Designing a minibinder for the flagellar protein FliT

A tryptophan, the only one in its chain, marks one edge of a helical site on FliT, a flagellar protein from Pseudomonadota. The rest of the site mixes leucines and isoleucines with charged and polar side chains.

Target sequence: MIFATDNNGAIMKLYAAIANQSQVMLDSAKAGNWDELCAAEEQCSKLIHELQAIKEAQQTELNEKERSQHIGYLKKILADDAAIRDITEPRLKQLEEFLRAANNSQKLSNSYGSN

Starting minibinder: NNKRIIIIIIITKEGEIIIIIITIDDDDDDDDDLDELVRRAAERKARVLAIRKGNGEVIYIYQ

In silico complex, binder last:
Amino acid sequence: MIFATDNNGAIMKLYAAIANQSQVMLDSAKAGNWDELCAAEEQCSKLIHELQAIKEAQQTELNEKERSQHIGYLKKILADDAAIRDITEPRLKQLEEFLRAANNSQKLSNSYGSN
Amino acid sequence: NNKRIIIIIIITKEGEIIIIIITIDDDDDDDDDLDELVRRAAERKARVLAIRKGNGEVIYIYQ
Repeated sequence: MIFATDNNGAIMKLYAAIANQSQVMLDSAKAGNWDELCAAEEQCSKLIHELQAIKEAQQTELNEKERSQHIGYLKKILADDAAIRDITEPRLKQLEEFLRAANNSQKLSNSYGSN
Repeated sequence: NNKRIIIIIIITKEGEIIIIIITIDDDDDDDDDLDELVRRAAERKARVLAIRKGNGEVIYIYQ
């Protein structure tokens, strides 16, 4: 059965679902549960693309109440993203440094000798 | 018009090569809130994938 729902209701439901998955991502990152983090990120990206498709396919105008809720969801989602980045970026930099340390041991020797 | 491209190359122990390309628009004055979410999600996806694959594997990150 096809749901012929209110476009604004579908948009708000998607924002709520994205916010929920954003929280799952943050909790997973805090726990160091990288597999769960990856699964939650995939779901979150899927929901964002669904939202993008609805907004591109349809003209929507949010009333004042919906606009306020929309902004609230966005602020929470972006704050969660920043927190997730703060947890994940140092891990990436640590991995990169291990790579550089291996190559830099040889590279530093060559660079020093070339001076 | 200012675009940044981040290329993440992951080489697994099994010899698999995974290339993740992220395009970042720096100076978009018309920052639609949805476009920002999409952009940040793509950046986040690349970091999350690299972390999961990089545990015990070789990672190359280019900017």

Every structure and effect here comes from a computed assessment of the predicted interface, not from measurement. Each mutant is made from, and compared with, the incumbent, meaning the best design so far. The first incumbent is the starting minibinder, which cannot be placed on FliT with confidence.

1. Problem: What does N55G do in a binder loop? Solution: The predicted effect is neutral, and the starting design stays. Glycine removes an amide side chain and frees the backbone, but the binder has no reliable position on FliT with either residue.

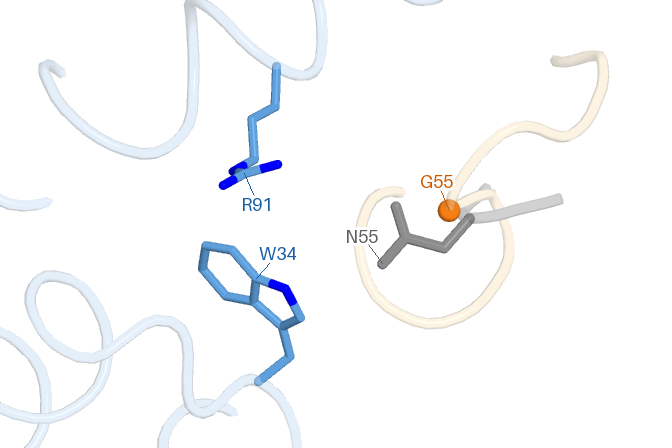
N55G near target W34 and R91, with the old side chain in gray, the new residue in orange and the target's residues in blue. Each close-up shows one of several predicted models, with close polar atoms joined by dashes; the description keeps to bonds found in a majority of the models.

2. Problem: How does the binder fare with L34D, R40Q and K45A in its helix and I59P in its third strand? Solution: The predicted effect is negative, so the mutant is dropped. Neither design docks convincingly, leaving no contacts to explain this. Proline generally disrupts strands and aspartate gives up leucine's hydrophobic surface, so either might contribute.

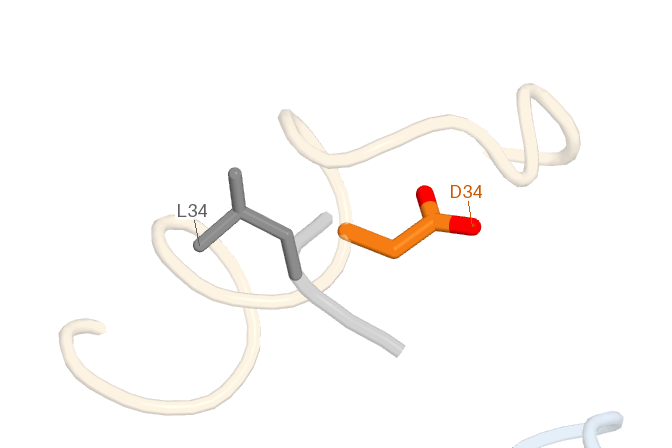
L34D, with the old binder laid onto the new pose and no target residue near enough to draw.

3. Problem: What follows from R40G, V48I and I51F, all in the binder's helix? Solution: Together they have a negative predicted effect and are not kept. Two hydrophobic side chains grow, and glycine may loosen the helix, but the placement remains too uncertain to reveal a cause.

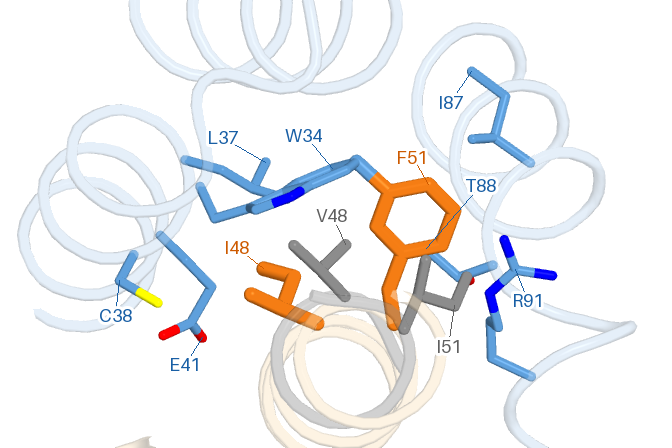
I51F and V48I near target W34, L37, C38 and T88, with the old binder laid onto the new pose.

4. Problem: What happens when the helix takes L34F and L37I, and the following loop takes G54V? Solution: The predicted effect is positive, and this mutant becomes the incumbent. The binder now has a credible pose. Its F34 lies against target Y15, I48, L51, Q52 and K55, its I37 against target I48, L74, I77 and L78, and its V54 against target L95 and L99. An aromatic ring and branched hydrocarbon side chains plausibly suit these largely nonpolar patches, though no single replacement can be credited.

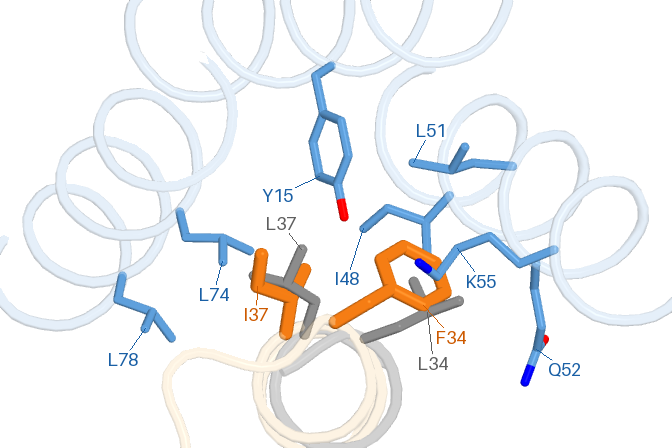
L34F and L37I with target Y15, I48, L51, Q52, K55, L74 and L78.

5. Problem: What comes of K53N at the helix's end, with V54G and N55G in the loop beyond? Solution: All three carry forward, as their predicted effect is positive. Binder position 53 has no consistent contact before or after. Back to glycine, position 54 only grazes target L95 and L99, while the light contacts of position 55 shift from target W34, R91 and L95 to L92, L95 and L99. Binder V58 loses target L99, but binder I51 gains target L95. A more flexible loop may let the helix's end settle against FliT, although N55G alone makes no difference in the unplaced starting design.

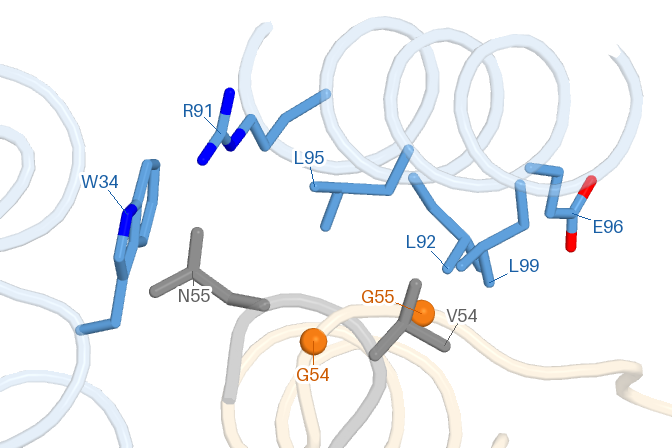
V54G and N55G with target W34, R91, L92, L95 and L99.

6. Problem: How does K13P, in the loop after the binder's first strand, affect the design? Solution: This replacement has a positive predicted effect and joins the incumbent. Lysine and proline both rest on target L99, so the contacts do not explain the gain. Proline may stiffen the loop while offering the leucine an uncharged neighbor.

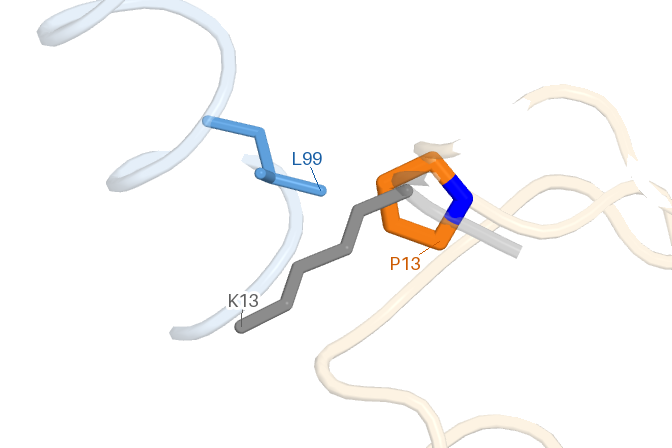
K13P beside target L99.

7. Problem: What if I10V and I22A in the binder's first two strands accompany R40L and V48L in its helix? Solution: The predicted effect is positive, and all four are kept. Neither strand position holds a steady contact with FliT. Binder R40 lies on target L78 and D81, near the like charge of target R85, whereas L40 retains only D81. At binder position 48, leucine keeps target L37 and E41 and exchanges C38 for T88. Binder D33, R44 and R47 gain packing on target L78, E41 and T88 respectively, while R44 leaves target I84. The helix may sit more snugly overall, but each replacement's share is unknown.

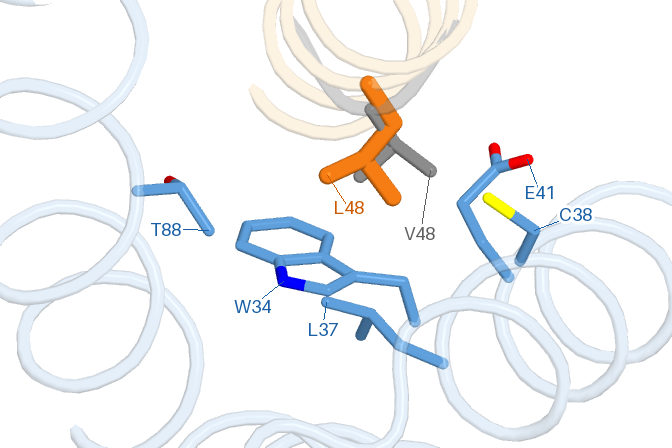
V48L with target W34, L37, C38, E41 and T88.

8. Problem: What does R47Y do in the binder's helix? Solution: Its predicted effect is strongly negative, and the incumbent stands. Binder R47 lies along target R85, T88, E89 and L92 and forms a hydrogen bond to T88. With tyrosine, the binder can no longer be placed reliably. A rigid ring probably cannot reproduce arginine's combination of flexible reach and a charged, hydrogen-bonding tip.

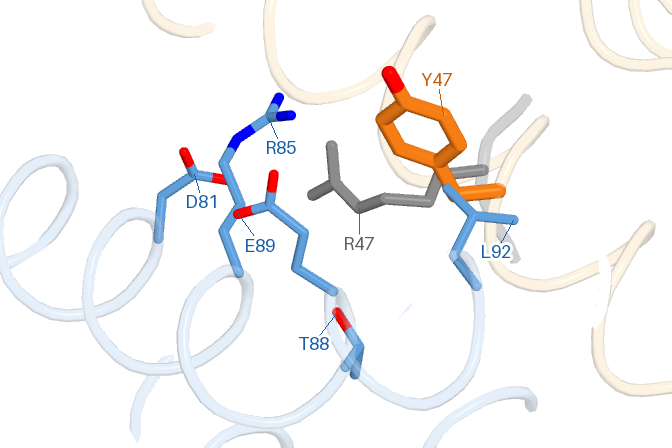
R47Y with target D81, R85, T88, E89 and L92.

9. Problem: How does the design respond to D30N, in the acidic loop before the binder's helix? Solution: The predicted effect is strongly negative, so aspartate stays. Binder D30 has no lasting contact with FliT, yet the mutant lacks a dependable pose. Direct contacts cannot account for this; the charge might shape the loop or attract the target from a distance.

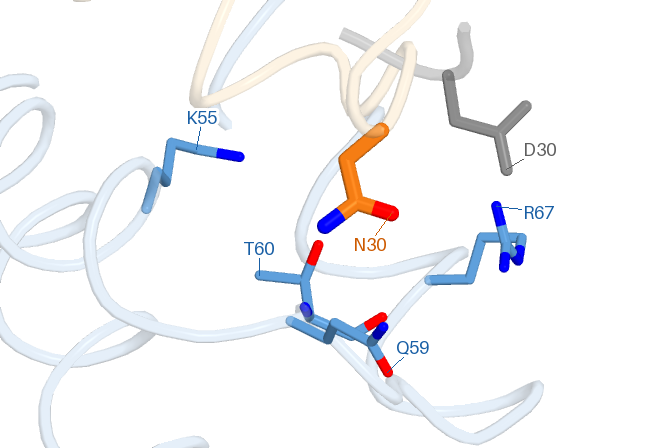
D30N laid onto the earlier design's pose, with target K55, Q59, T60 and R67.

10. Problem: What about D26A, in the same loop? Solution: The predicted effect is neutral, and the incumbent is retained. Neither aspartate nor alanine engages FliT consistently here. This charge appears dispensable, which suggests that the loop's aspartates are not equivalent.

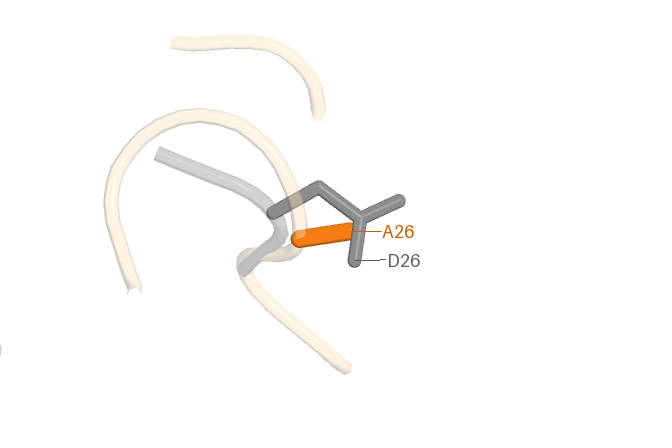
D26A, with no target residue near enough to draw.

11. Problem: What results from D35N, V38I and L40R along the binder's helix? Solution: The combination is neutral in its predicted effect and is not adopted. Binder position 35 stays out of steady contact. Binder V38 brushes target I48 and Q52, while I38 sits more fully on Q52. The restored R40 keeps target D81 and adds packing and a hydrogen bond to the backbone of target L78, but again brings its charge near target R85. Gains and costs may cancel.

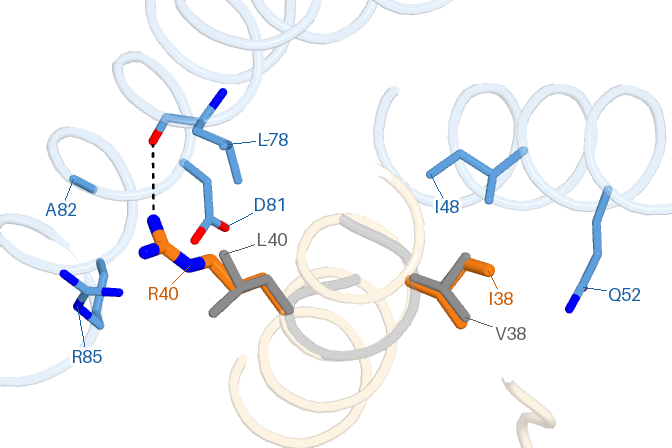
L40R and V38I with target I48, Q52, L78, D81 and R85.

12. Problem: What happens with D25Y in the binder's second strand and F34N, L40T and R47G in its helix? Solution: A strongly negative predicted effect rules this mutant out. Binder Y25 replaces a like-charge encounter with target E56 by packing and a hydrogen bond, and binder T40 keeps target D81 and adds a backbone hydrogen bond with R85. However, binder N34 trades all the ring's packing for a hydrogen bond to target Y15, and G47 merely skims target L92. Elsewhere, binder V38 gains target Q52 and binder E43 pairs with target R85, while binder K3 loses its salt bridge to target E56 and binder R44 its packing on target E41. The new polar contacts seem a poor exchange for two large, well-seated side chains.

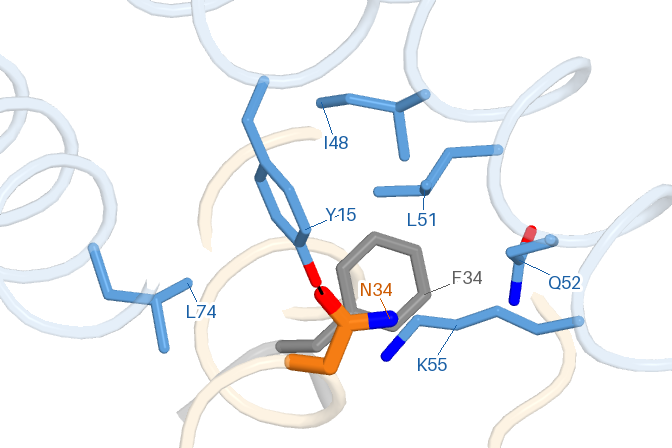
F34N with target Y15, I48, L51, Q52, K55 and L74.

13. Problem: How do the helix replacements F34W, R44S and R47F fare? Solution: Their predicted effect is strongly negative, and none is kept. Binder W34 meets the same target residues as F34. Binder R44 packs against target M25 and E41 and forms a salt bridge with D81, whereas serine scarcely reaches target E41, D81 and R85. Binder F47 retains target T88, E89 and L92 but loses R85 and the hydrogen bond. A salt bridge appears between binder E43 and target R85, but that between binder K45 and target E41 goes, and binder I37 leaves target I48. Losing the arginines is a plausible cause, though tryptophan is not cleared.

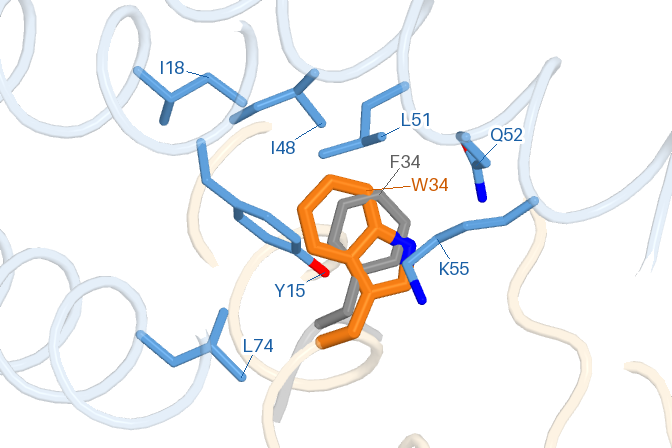
F34W with target Y15, I18, I48, L51, Q52 and K55.

14. Problem: What follows from D28G in the acidic loop, with K45A and R52E in the helix? Solution: The incumbent remains, since the predicted effect is strongly negative. Binder D28 has no regular target partner, but K45 forms a salt bridge with target E41, and R52 forms another with target D35 while resting on C38. The mutant has no trustworthy pose. Removing one positive charge and reversing another probably suits this acidic patch badly.

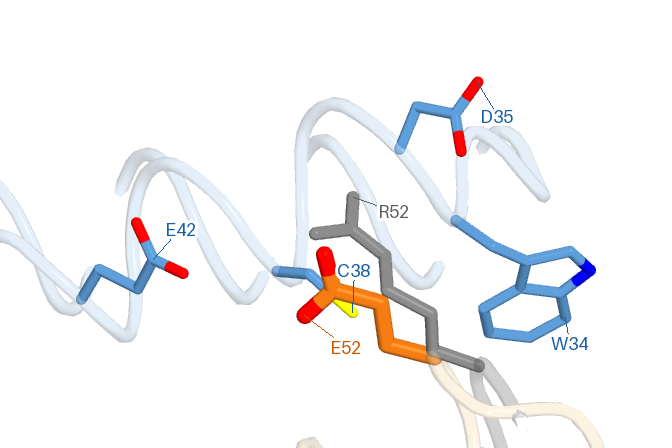
R52E with target W34, D35, C38 and E42.

15. Problem: What if the helix carries I37V, R44L, K45A and A50V? Solution: The predicted effect is strongly negative, and the mutant is discarded. In the incumbent, I37 sits among hydrophobic target residues, A50 touches target L92, and R44 and K45 pair with target D81 and E41. The mutant cannot be docked with confidence. Its nonpolar side chains at 44 and 45 cannot form those salt bridges, a likely cost, although the size changes at 37 and 50 may also matter.

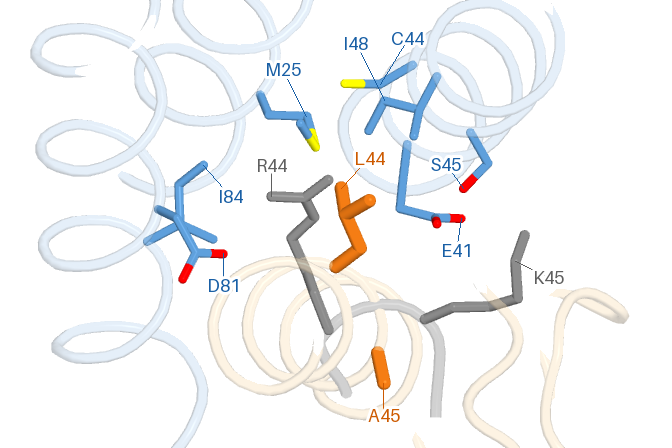
R44L and K45A laid onto the earlier design's pose, with target M25, E41, D81 and I84.

16. Problem: What comes of D30Y in the acidic loop, with F34L and I37W in the helix? Solution: This set has a strongly negative predicted effect and is left behind. Binder L34 keeps only target K55 of the ring's partners. Binder W37 retains isoleucine's contacts and adds target I18, while binder L40 loses target D81. Extra bulk at 37 may not make up for the missing ring at 34. Position 30 still makes no steady contact, but its sensitivity to D30N makes D30Y a suspect too.

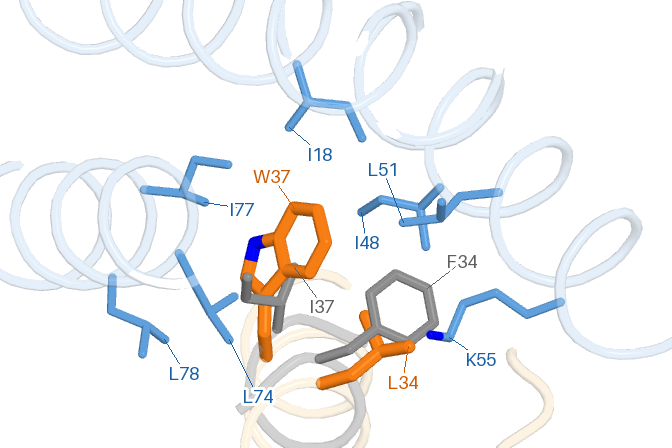
I37W and F34L with target I18, I48, L51, K55, L74, I77 and L78.

17. Problem: How does the design fare with D28Q in the acidic loop and D33I and R44H in the helix? Solution: The predicted effect is strongly negative, leaving the incumbent in place. Binder D28 has no steady partner, D33 leans on target L74 and L78, and R44 spans target M25, E41 and D81. No convincing pose emerges for the mutant. Histidine, shorter and mostly uncharged, probably cannot sustain the salt bridge to D81, though the lost aspartates could contribute.

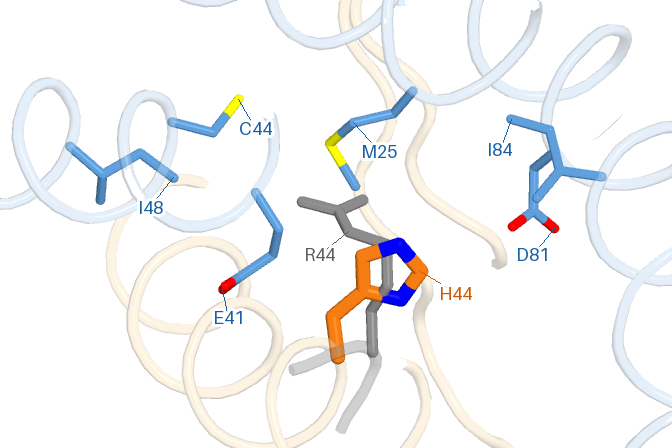
R44H with target M25, E41, C44, I48, D81 and I84.

The best design overall is mutant 7, which has a confidently modelled interface and is predicted to be far better than the start. It carries I10V, K13P, I22A, L34F, L37I, R40L, V48L, K53N and N55G.

Final sequence: NNKRIIIIIVITPEGEIIIIIATIDDDDDDDDDFDEIVRLAAERKARLLAIRNGGGEVIYIYQ

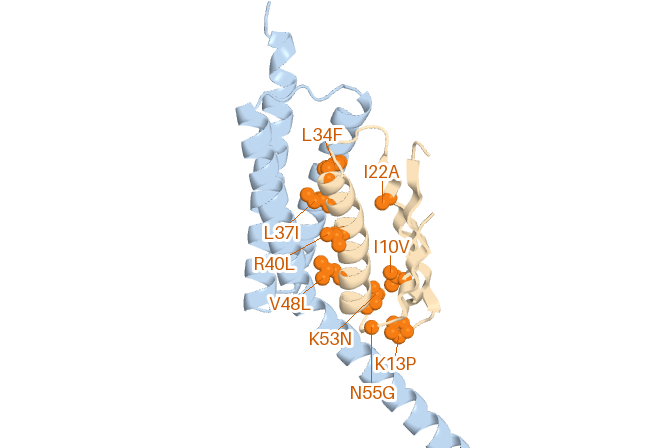
The final complex, with FliT in pale blue, the binder in pale orange and side chains that differ from the start as orange spheres.

The predictions favor a binder helix with hydrophobic contacts at both ends. At one end, aromatic F34 meets target Y15, I48 and L51, and branched I37 meets target L74, I77 and L78. At the other, binder L48, A50 and I51 cover target W34, L37, T88, L92 and L95. Long, positively charged side chains supply the polar pairings: binder R44 with target D81, K45 with target E41, R52 with target D35, and R47 with target T88. Of these four, only R47 is tested alone.

Outside the helix, the predictions favor proline at binder position 13, aspartate at 30 and, as a group, asparagine at 53 with glycines at 54 and 55. Positions 26 and 40 appear to allow some variation. They disfavor tyrosine at 47, removing the charge at 30, and combinations that give up the ring at 34 or replace the basic side chains facing FliT's acidic residues.